A phenylalanine flanked by glycines, at the end of a helix, marks the binding site on YcnK, a putative HTH-type transcriptional repressor from Brochothrix thermosphacta. The binder is a helical miniprotein of 67 residues. All structures and effects described here are computed, and none has been confirmed by experiment.

Target sequence: MLKEERHKLILNELDATGLFDLKAFSRAYEMSEMTLYRDLQYLETTGKLIRISGGAKLLPIDSCVVCHKQPQSKRQRITLHLISGVEKKACCAHCALIYLEKHMKEVQQILGTDFLMDTTVNVKRANFVIGANLPHFCCDPSVYLFSECKIATQFTKGFGGRVLSLEKAIEEVSEVMSCCKHTKK

Starting binder sequence: SNAYYKHFENFDDDEDLQETFDLLMKYMPEEYLELLEMAKKEGPPKYHEKADKLIEKARKIIEERNQ

Predicted structure:
Amino acid sequence: MLKEERHKLILNELDATGLFDLKAFSRAYEMSEMTLYRDLQYLETTGKLIRISGGAKLLPIDSCVVCHKQPQSKRQRITLHLISGVEKKACCAHCALIYLEKHMKEVQQILGTDFLMDTTVNVKRANFVIGANLPHFCCDPSVYLFSECKIATQFTKGFGGRVLSLEKAIEEVSEVMSCCKHTKK
Amino acid sequence: SNAYYKHFENFDDDEDLQETFDLLMKYMPEEYLELLEMAKKEGPPKYHEKADKLIEKARKIIEERNQ
């Protein structure tokens, strides 16, 4: 069976039932468990499933590529367009920064939304506010995205935090303990 | 997480908080009201009276705009 045909069957079973049982599929199609394990590893990188004990389960569309949560608002969602042509989502700028720290060379374009203006922002050229004193729903530390430095600065006068460039924001997020949900493997 | 409760207590004396309130009410009034209500809910009861004053201020502004 061709690799592409095998992957389609795996995804079809996930779409039909929400689950993929590696051993049951191995027996039904007389395939090596190792081959199916490698297929699941590859397909997980596409963002359509997450591996679990004994197989895989379907991830909802728009699940975060890092922590697998849904974004709590449109203003937080980040879209990543990879050089490969694959599109991935991050639930917030914090998870986007984590992804960029590991995968910058693979990312062609990364788009978010200005927290205040609700306008599209090129994340690579954005202003990042970290440490602001607001409730946050996604990840810790909370990261707020702004297109204009002046507006980001005014926001920090009211709510605290620091305005950082992309490189400094990646460093700041990478120095925080990685014990939160978005670091699981 | 403790610092956003100061938004409730210090509002009348802090021009930067007032300017930030005005900015957020201009661009995201309903979303900001939700944030204020959540911050009150998650915060200590001692801030509830001040939080209610700011929430009421935000609600009145939204109501006046819808008239």

The phenylalanine is F159, on the target helix that also carries I151, Q154, K157 and G158. Nearby target loops supply F115, L116, M117, N133 and L134. Residues numbered up to 67 below are the binder's, and higher numbers are the target's. Each trial modifies the parent, the best design up to that point.

## Trial 1: positions 28 and 35

The changes are M to L at position 28, in a loop, and L to R at position 35, in helix 3. M28 rests against the target's F115 and L116, while L35 only grazes F115 and P135.

The variant is a better predicted binder and becomes the parent. L28 keeps the methionine's partners, R35 finds no consistent one, and the binder shifts, losing the contact between Y4 and N133. The less flexible leucine may suit this hydrophobic patch, but neither change can be credited alone.

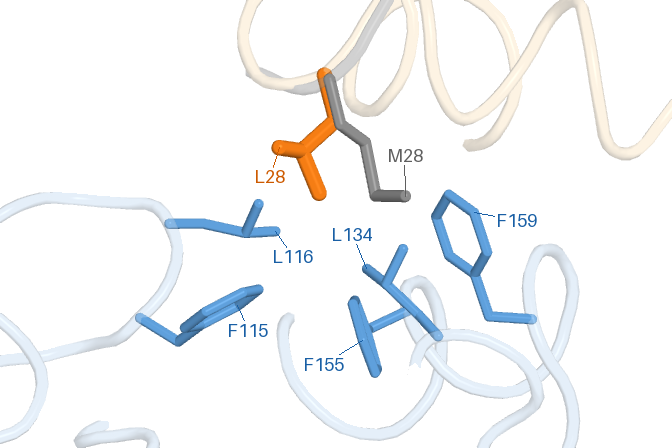
M to L at position 28 near F115, L116 and F159, with the old side chain in gray, the new one in orange and target residues in blue. Here and below, any dashes link polar atoms that lie close in one sampled model; some don't hold up in repeat predictions, and the text doesn't count them.

## Trial 2: position 10

N to I at position 10 replaces a polar helix 1 residue that has no consistent contact with the target.

Predicted affinity decreases sharply, and the variant cannot be placed reliably. Contacts do not explain the loss.

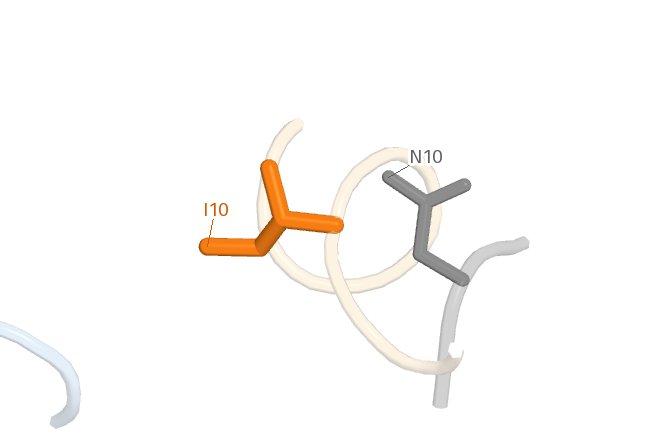
N to I at position 10, overlaid on the parent's pose, with no target residue near enough to show.

## Trial 3: position 39

A to V at position 39 enlarges a helix 3 residue that lies against the target's P135 in the starting design but has no lasting partner in the parent.

The modelled interface deteriorates severely, leaving no dependable pose. Valine favors helices less than alanine does, so the cost may lie within the binder.

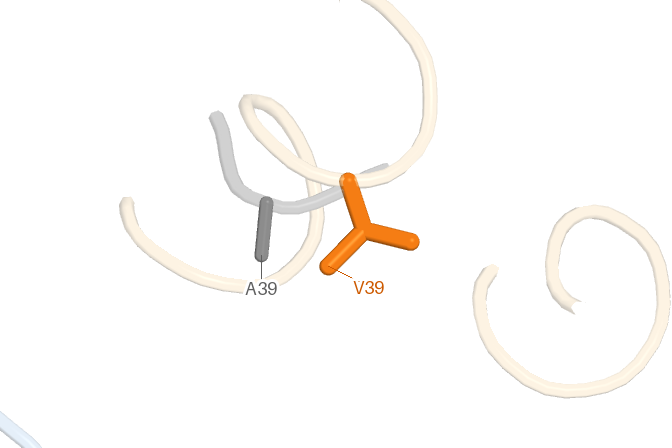
A to V at position 39, overlaid on the parent's pose, with no target residue in range.

## Trial 4: positions 24 and 32

This trial combines L to W at position 24, in helix 2, with Y to S at position 32, in helix 3. L24 sits against the target's F159, which Y32 touches lightly.

The predicted effect is strongly negative, and the binder's placement becomes uncertain. Tryptophan may crowd F159, or serine may leave it poorly covered.

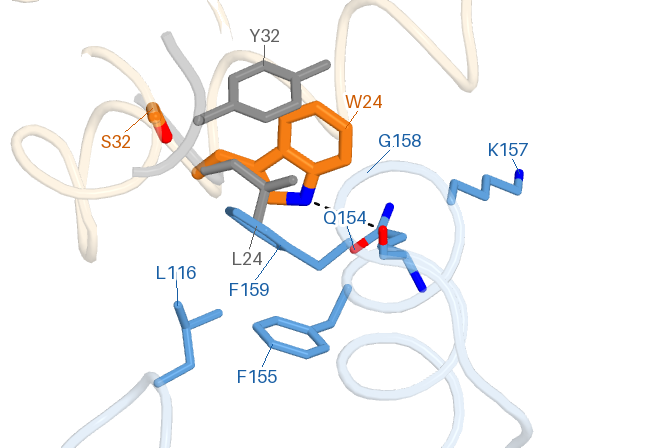
L to W at position 24 and Y to S at position 32, near L116, F155, G158 and F159.

## Trial 5: positions 31 and 32

Helix 3 receives E to V at position 31 and Y to E at position 32. E31 has no regular target partner, and Y32 brushes F159.

The variant is a much poorer predicted binder, with no well-defined pose. A carboxylate is probably a poor substitute for an aromatic ring beside F159. Y32 is also lost in trial 4, though neither trial isolates its role.

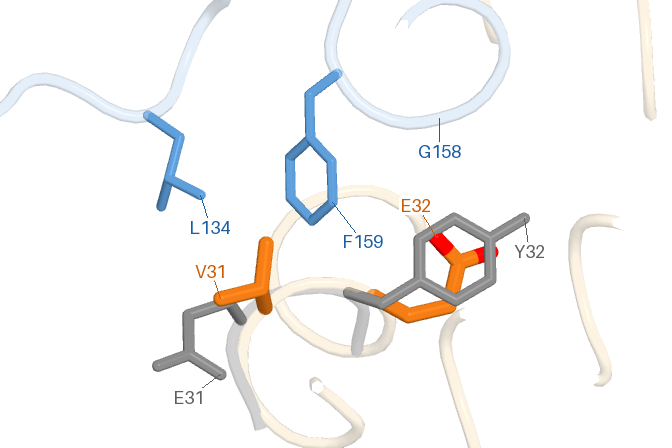
E to V at position 31 and Y to E at position 32, overlaid on the parent's pose near L134, G158 and F159.

## Trial 6: position 20

T to Y at position 20 alters a helix 2 residue in light contact with the target's Q154, K157 and G158.

The change is predicted to weaken binding greatly, and no trustworthy complex emerges. The two helices probably approach too closely here to admit an aromatic ring.

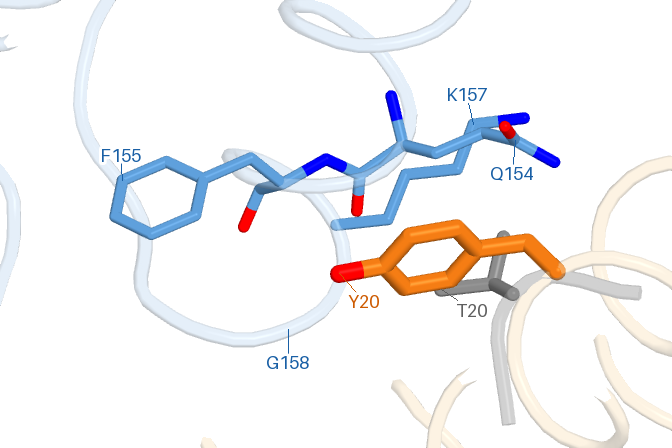
T to Y at position 20, overlaid on the parent's pose near Q154, F155, K157 and G158.

## Trial 7: position 34

E to K at position 34 reverses a charge on helix 3, where the glutamate makes no sustained contact with the target.

Predicted affinity increases, and K34 is carried forward. The lysine has no consistent partner either, and D16 loses its packing against the target's K157. These contacts do not account for the gain, which may arise indirectly from the binder's altered charge.

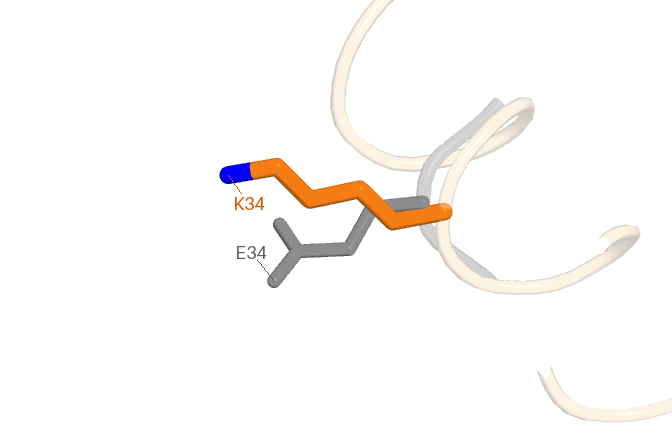
E to K at position 34, with no target residue close enough to appear.

## Trial 8: positions 20 and 31

The changes are T to E at position 20 and E to G at position 31. In the new parent, T20 meets the target's Q154, and E31 lies against L134 and F159.

The predicted effect is heavily negative, with no credible pose. Glutamate may be too long for position 20, consistent with the tyrosine result, while glycine removes a packing side chain and may loosen helix 3.

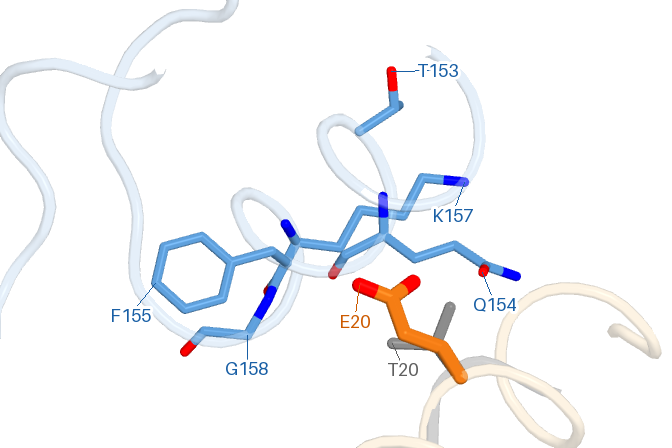
T to E at position 20, overlaid on the parent's pose near Q154, K157 and G158.

## Trial 9: position 24

L to I at position 24 moves the branch point of a side chain that nestles against the target's F155 and F159.

The modelled interface deteriorates markedly. I24 still reaches F159 but loses F155, and a new T20 hydrogen bond to Q154 and an L28 contact with F115 do not compensate. The two residues are equal in size, so leucine's shape appears to matter for spanning both rings.

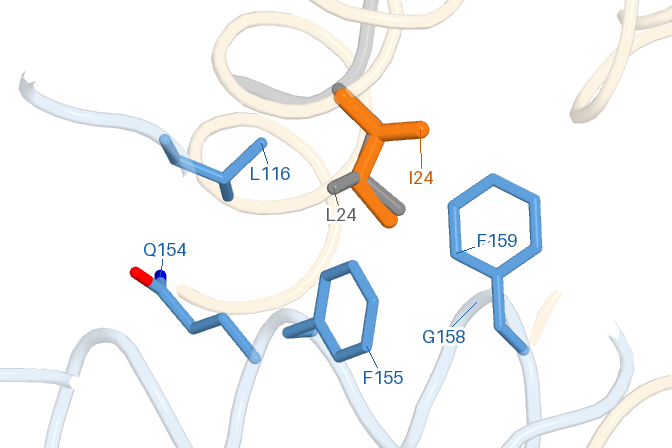
L to I at position 24, near L116, F155 and F159.

## Trial 10: position 7

H to E at position 7 places an acid on helix 1, where the histidine makes only marginal contact with the target's K157.

Predicted affinity decreases steeply, and the pose is unresolved. The nearby lysine evidently does not guarantee that an acid will fit, possibly because backbone carbonyls at the end of the target helix disfavor negative charge.

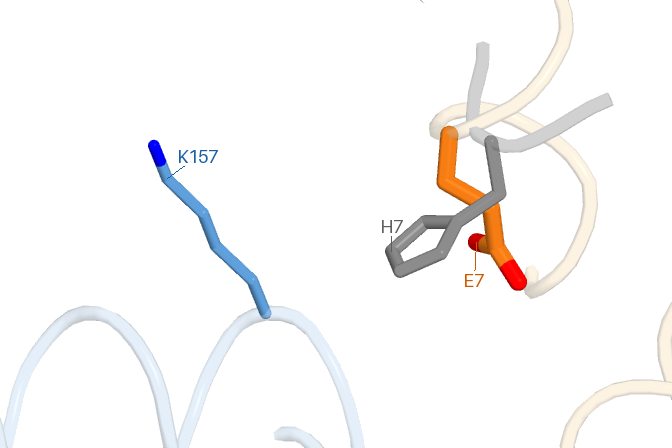
H to E at position 7, overlaid on the parent's pose beside K157.

## Trial 11: position 23

L to E at position 23 puts a charge on helix 2, where the leucine fits among the target's L116, I151 and Q154.

The result is a far poorer predicted binder that cannot be positioned with confidence. Burying a carboxylate against leucine and isoleucine probably costs hydration while giving up hydrophobic packing.

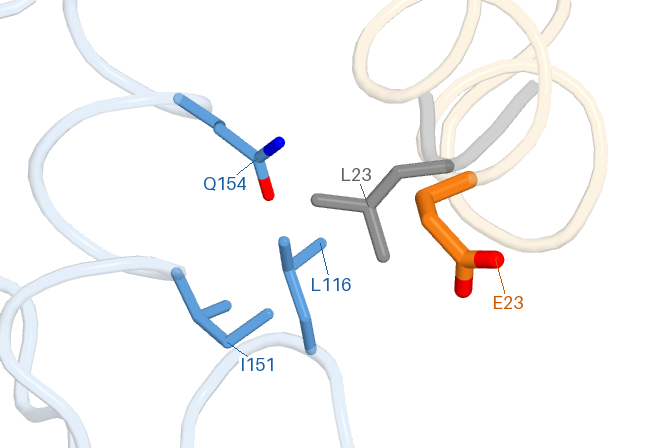
L to E at position 23, overlaid on the parent's pose near L116, I151 and Q154.

## Trial 12: positions 7 and 16

H to R at position 7 accompanies D to A at position 16, in helix 2. H7 skims the target's K157, and D16 forms a salt bridge with it.

The pair is predicted to weaken binding. R7 remains marginal, and A16 has no stable contact. The binder's E19 also loses its salt bridge to K150, T20 trades Q154 for K157, and L24 gains G158. Lost charge pairing is a plausible cause, although the arginine may contribute.

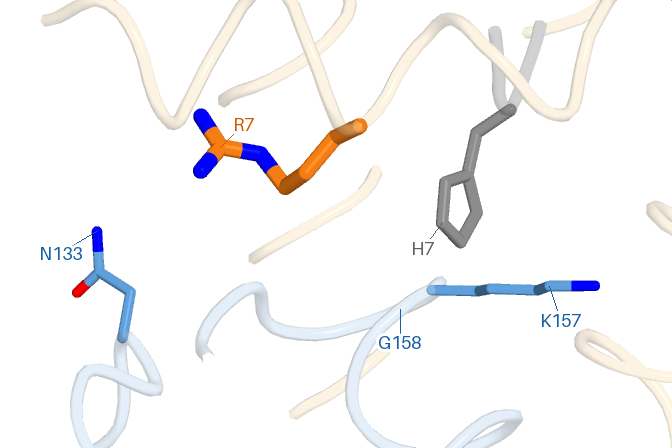
H to R at position 7, near N133, K157 and G158.

## Trial 13: positions 16 and 23

Helix 2 receives D to E at position 16 and L to A at position 23. D16 pairs with the target's K157, and L23 contacts L116, I151 and Q154.

Predicted affinity decreases substantially. E16 keeps the salt bridge and adds packing against K157, and L28 gains F115, but A23 retains only a faint contact with Q154. Lost hydrophobic bulk at position 23 is the likelier cause, in line with trial 11.

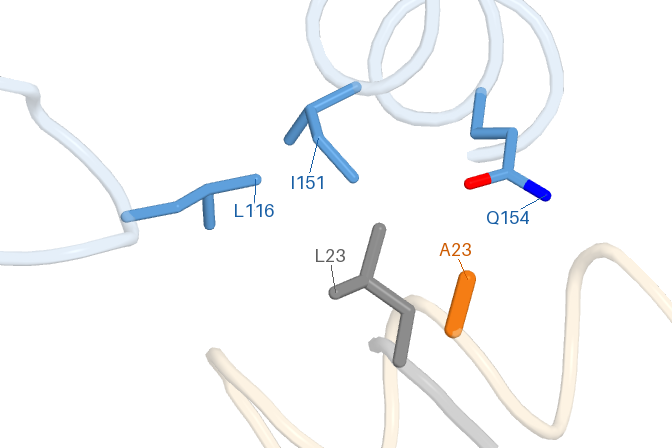
L to A at position 23, near L116, I151 and Q154.

## Trial 14: positions 12 and 35

D to E at position 12, in a loop, is combined with R to L at position 35, which restores the starting residue. D12 has no persistent target contact, whereas R35 now lies against F159.

The modelled interface deteriorates drastically, and no reliable pose remains. Arginine's long chain may cover F159 in a way leucine cannot, but an effect of E12 on the loop is not excluded.

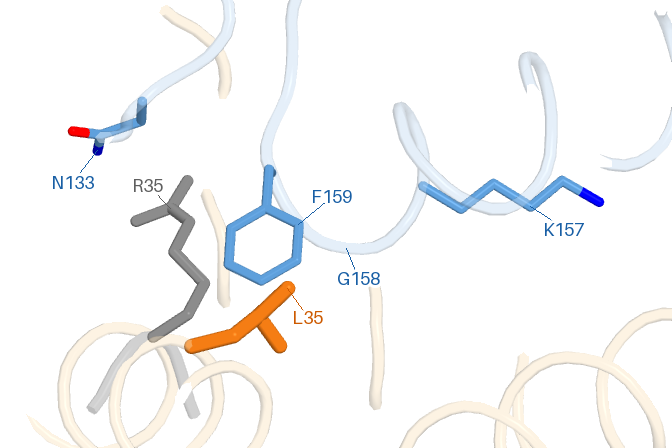
R to L at position 35, overlaid on the parent's pose near N133, K157, G158 and F159.

## Trial 15: position 28

L to Q at position 28 introduces an amide where the leucine touches the target's L116 and F159.

The predicted effect is negative and large. Q28 stays against L116 and hydrogen bonds to its backbone, but leaves F159. The binder shifts, bringing Y4 onto L134 and F159 and H7 onto F159, while E31 loses both those partners and the E19 salt bridge to K150 breaks. A hydrogen bond seems a poor exchange for nonpolar packing here.

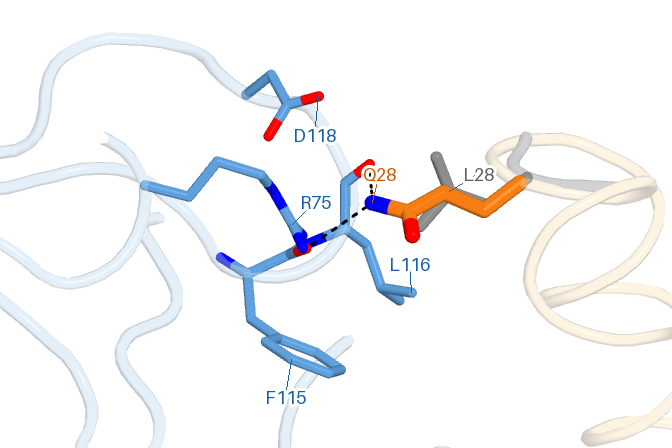
L to Q at position 28, near R75, F115, L116 and D118.

## Trial 16: positions 24 and 31

The changes are L to I at position 24 and E to A at position 31. L24 spans the target's F155 and F159, and E31 contacts L134 and F159.

Together they are predicted to weaken binding severely, and the pose becomes indeterminate. Isoleucine alone is already costly in trial 9. That variant still has a defined pose, so shortening E31 may remove further support.

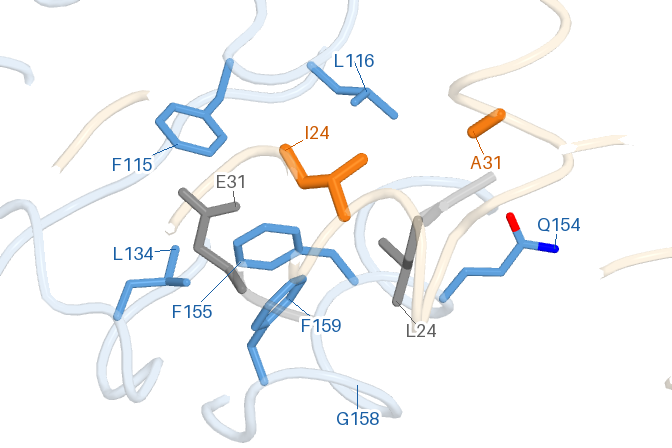
L to I at position 24 and E to A at position 31, near L116, L134, F155 and F159.

## Trial 17: position 18

Q to N at position 18 shortens a helix 2 side chain with no consistent target contact.

The modelled interface improves, and this variant becomes the parent. N18 has no regular partner either. Elsewhere, the binder's N2 gains hydrogen bonds to the backbone of G131 and G161 and rests against G160, while E19 loses its salt bridge to K150. The new N-terminal contacts may underlie the gain, though how position 18 promotes them is unclear.

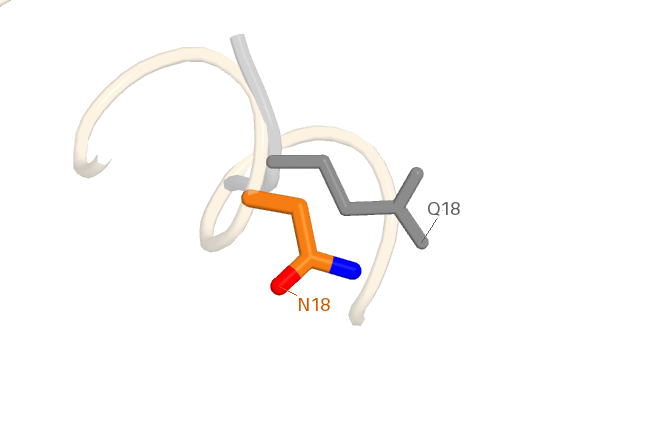
Q to N at position 18, with no target residue near enough to show.

## Trial 18: position 10

N to I at position 10 is tested again. In this parent, N10 lies against the target's K157 and hydrogen bonds to its backbone.

The variant is a poorer predicted binder. I10 keeps the packing but loses the hydrogen bond, and N2 loses its contacts with G131, G160 and G161. H7 gains a hydrogen bond to the K157 backbone and L28 reaches F155, without offsetting the loss. Since isoleucine also fares badly in trial 2, where N10 lacks a partner, it may disturb helix 1 itself.

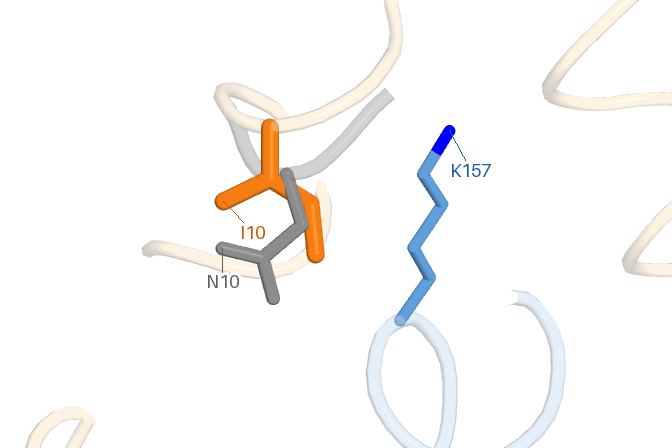
N to I at position 10, beside K157.

## The resulting design

The best design is the variant from trial 17, a far better predicted binder than the start, with a confidently modelled interface. It carries Q to N at position 18, M to L at position 28, E to K at position 34 and L to R at position 35.

Final binder sequence: SNAYYKHFENFDDDEDLNETFDLLMKYLPEEYLKRLEMAKKEGPPKYHEKADKLIEKARKIIEERNQ

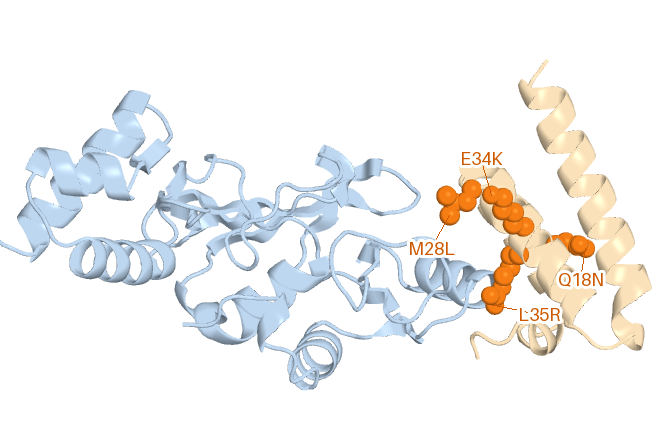
The final complex, with the target in pale blue, the binder in pale orange and side chains that differ from the start as orange spheres.

## What the predictions favor

The predictions favor a closely fitted hydrophobic center. Binder L23 meets the target's L116, I151 and Q154, L24 spans F155 and F159, and L28 joins L116 to F159, with Y27 alongside on L116 and M117. E31, Y32 and R35 surround F159 with long or aromatic side chains, although these three are replaced only in combination with other changes. Position 20 appears to need a compact residue such as threonine.

At the rim, the models favor acids at positions 12 and 16 pairing with the target's K157, and polar groups from N2, N10 and R35 bonding to exposed target backbone. N18 and K34 raise predicted affinity without steady contacts of their own.

The changes to avoid are charge or truncation at position 23, isoleucine at 24, a polar amide at 28, aromatic bulk at 20, an acid at 7, isoleucine at 10 and valine at 39. In these models, a new hydrogen bond does not make up for lost packing around the target's F155 and F159.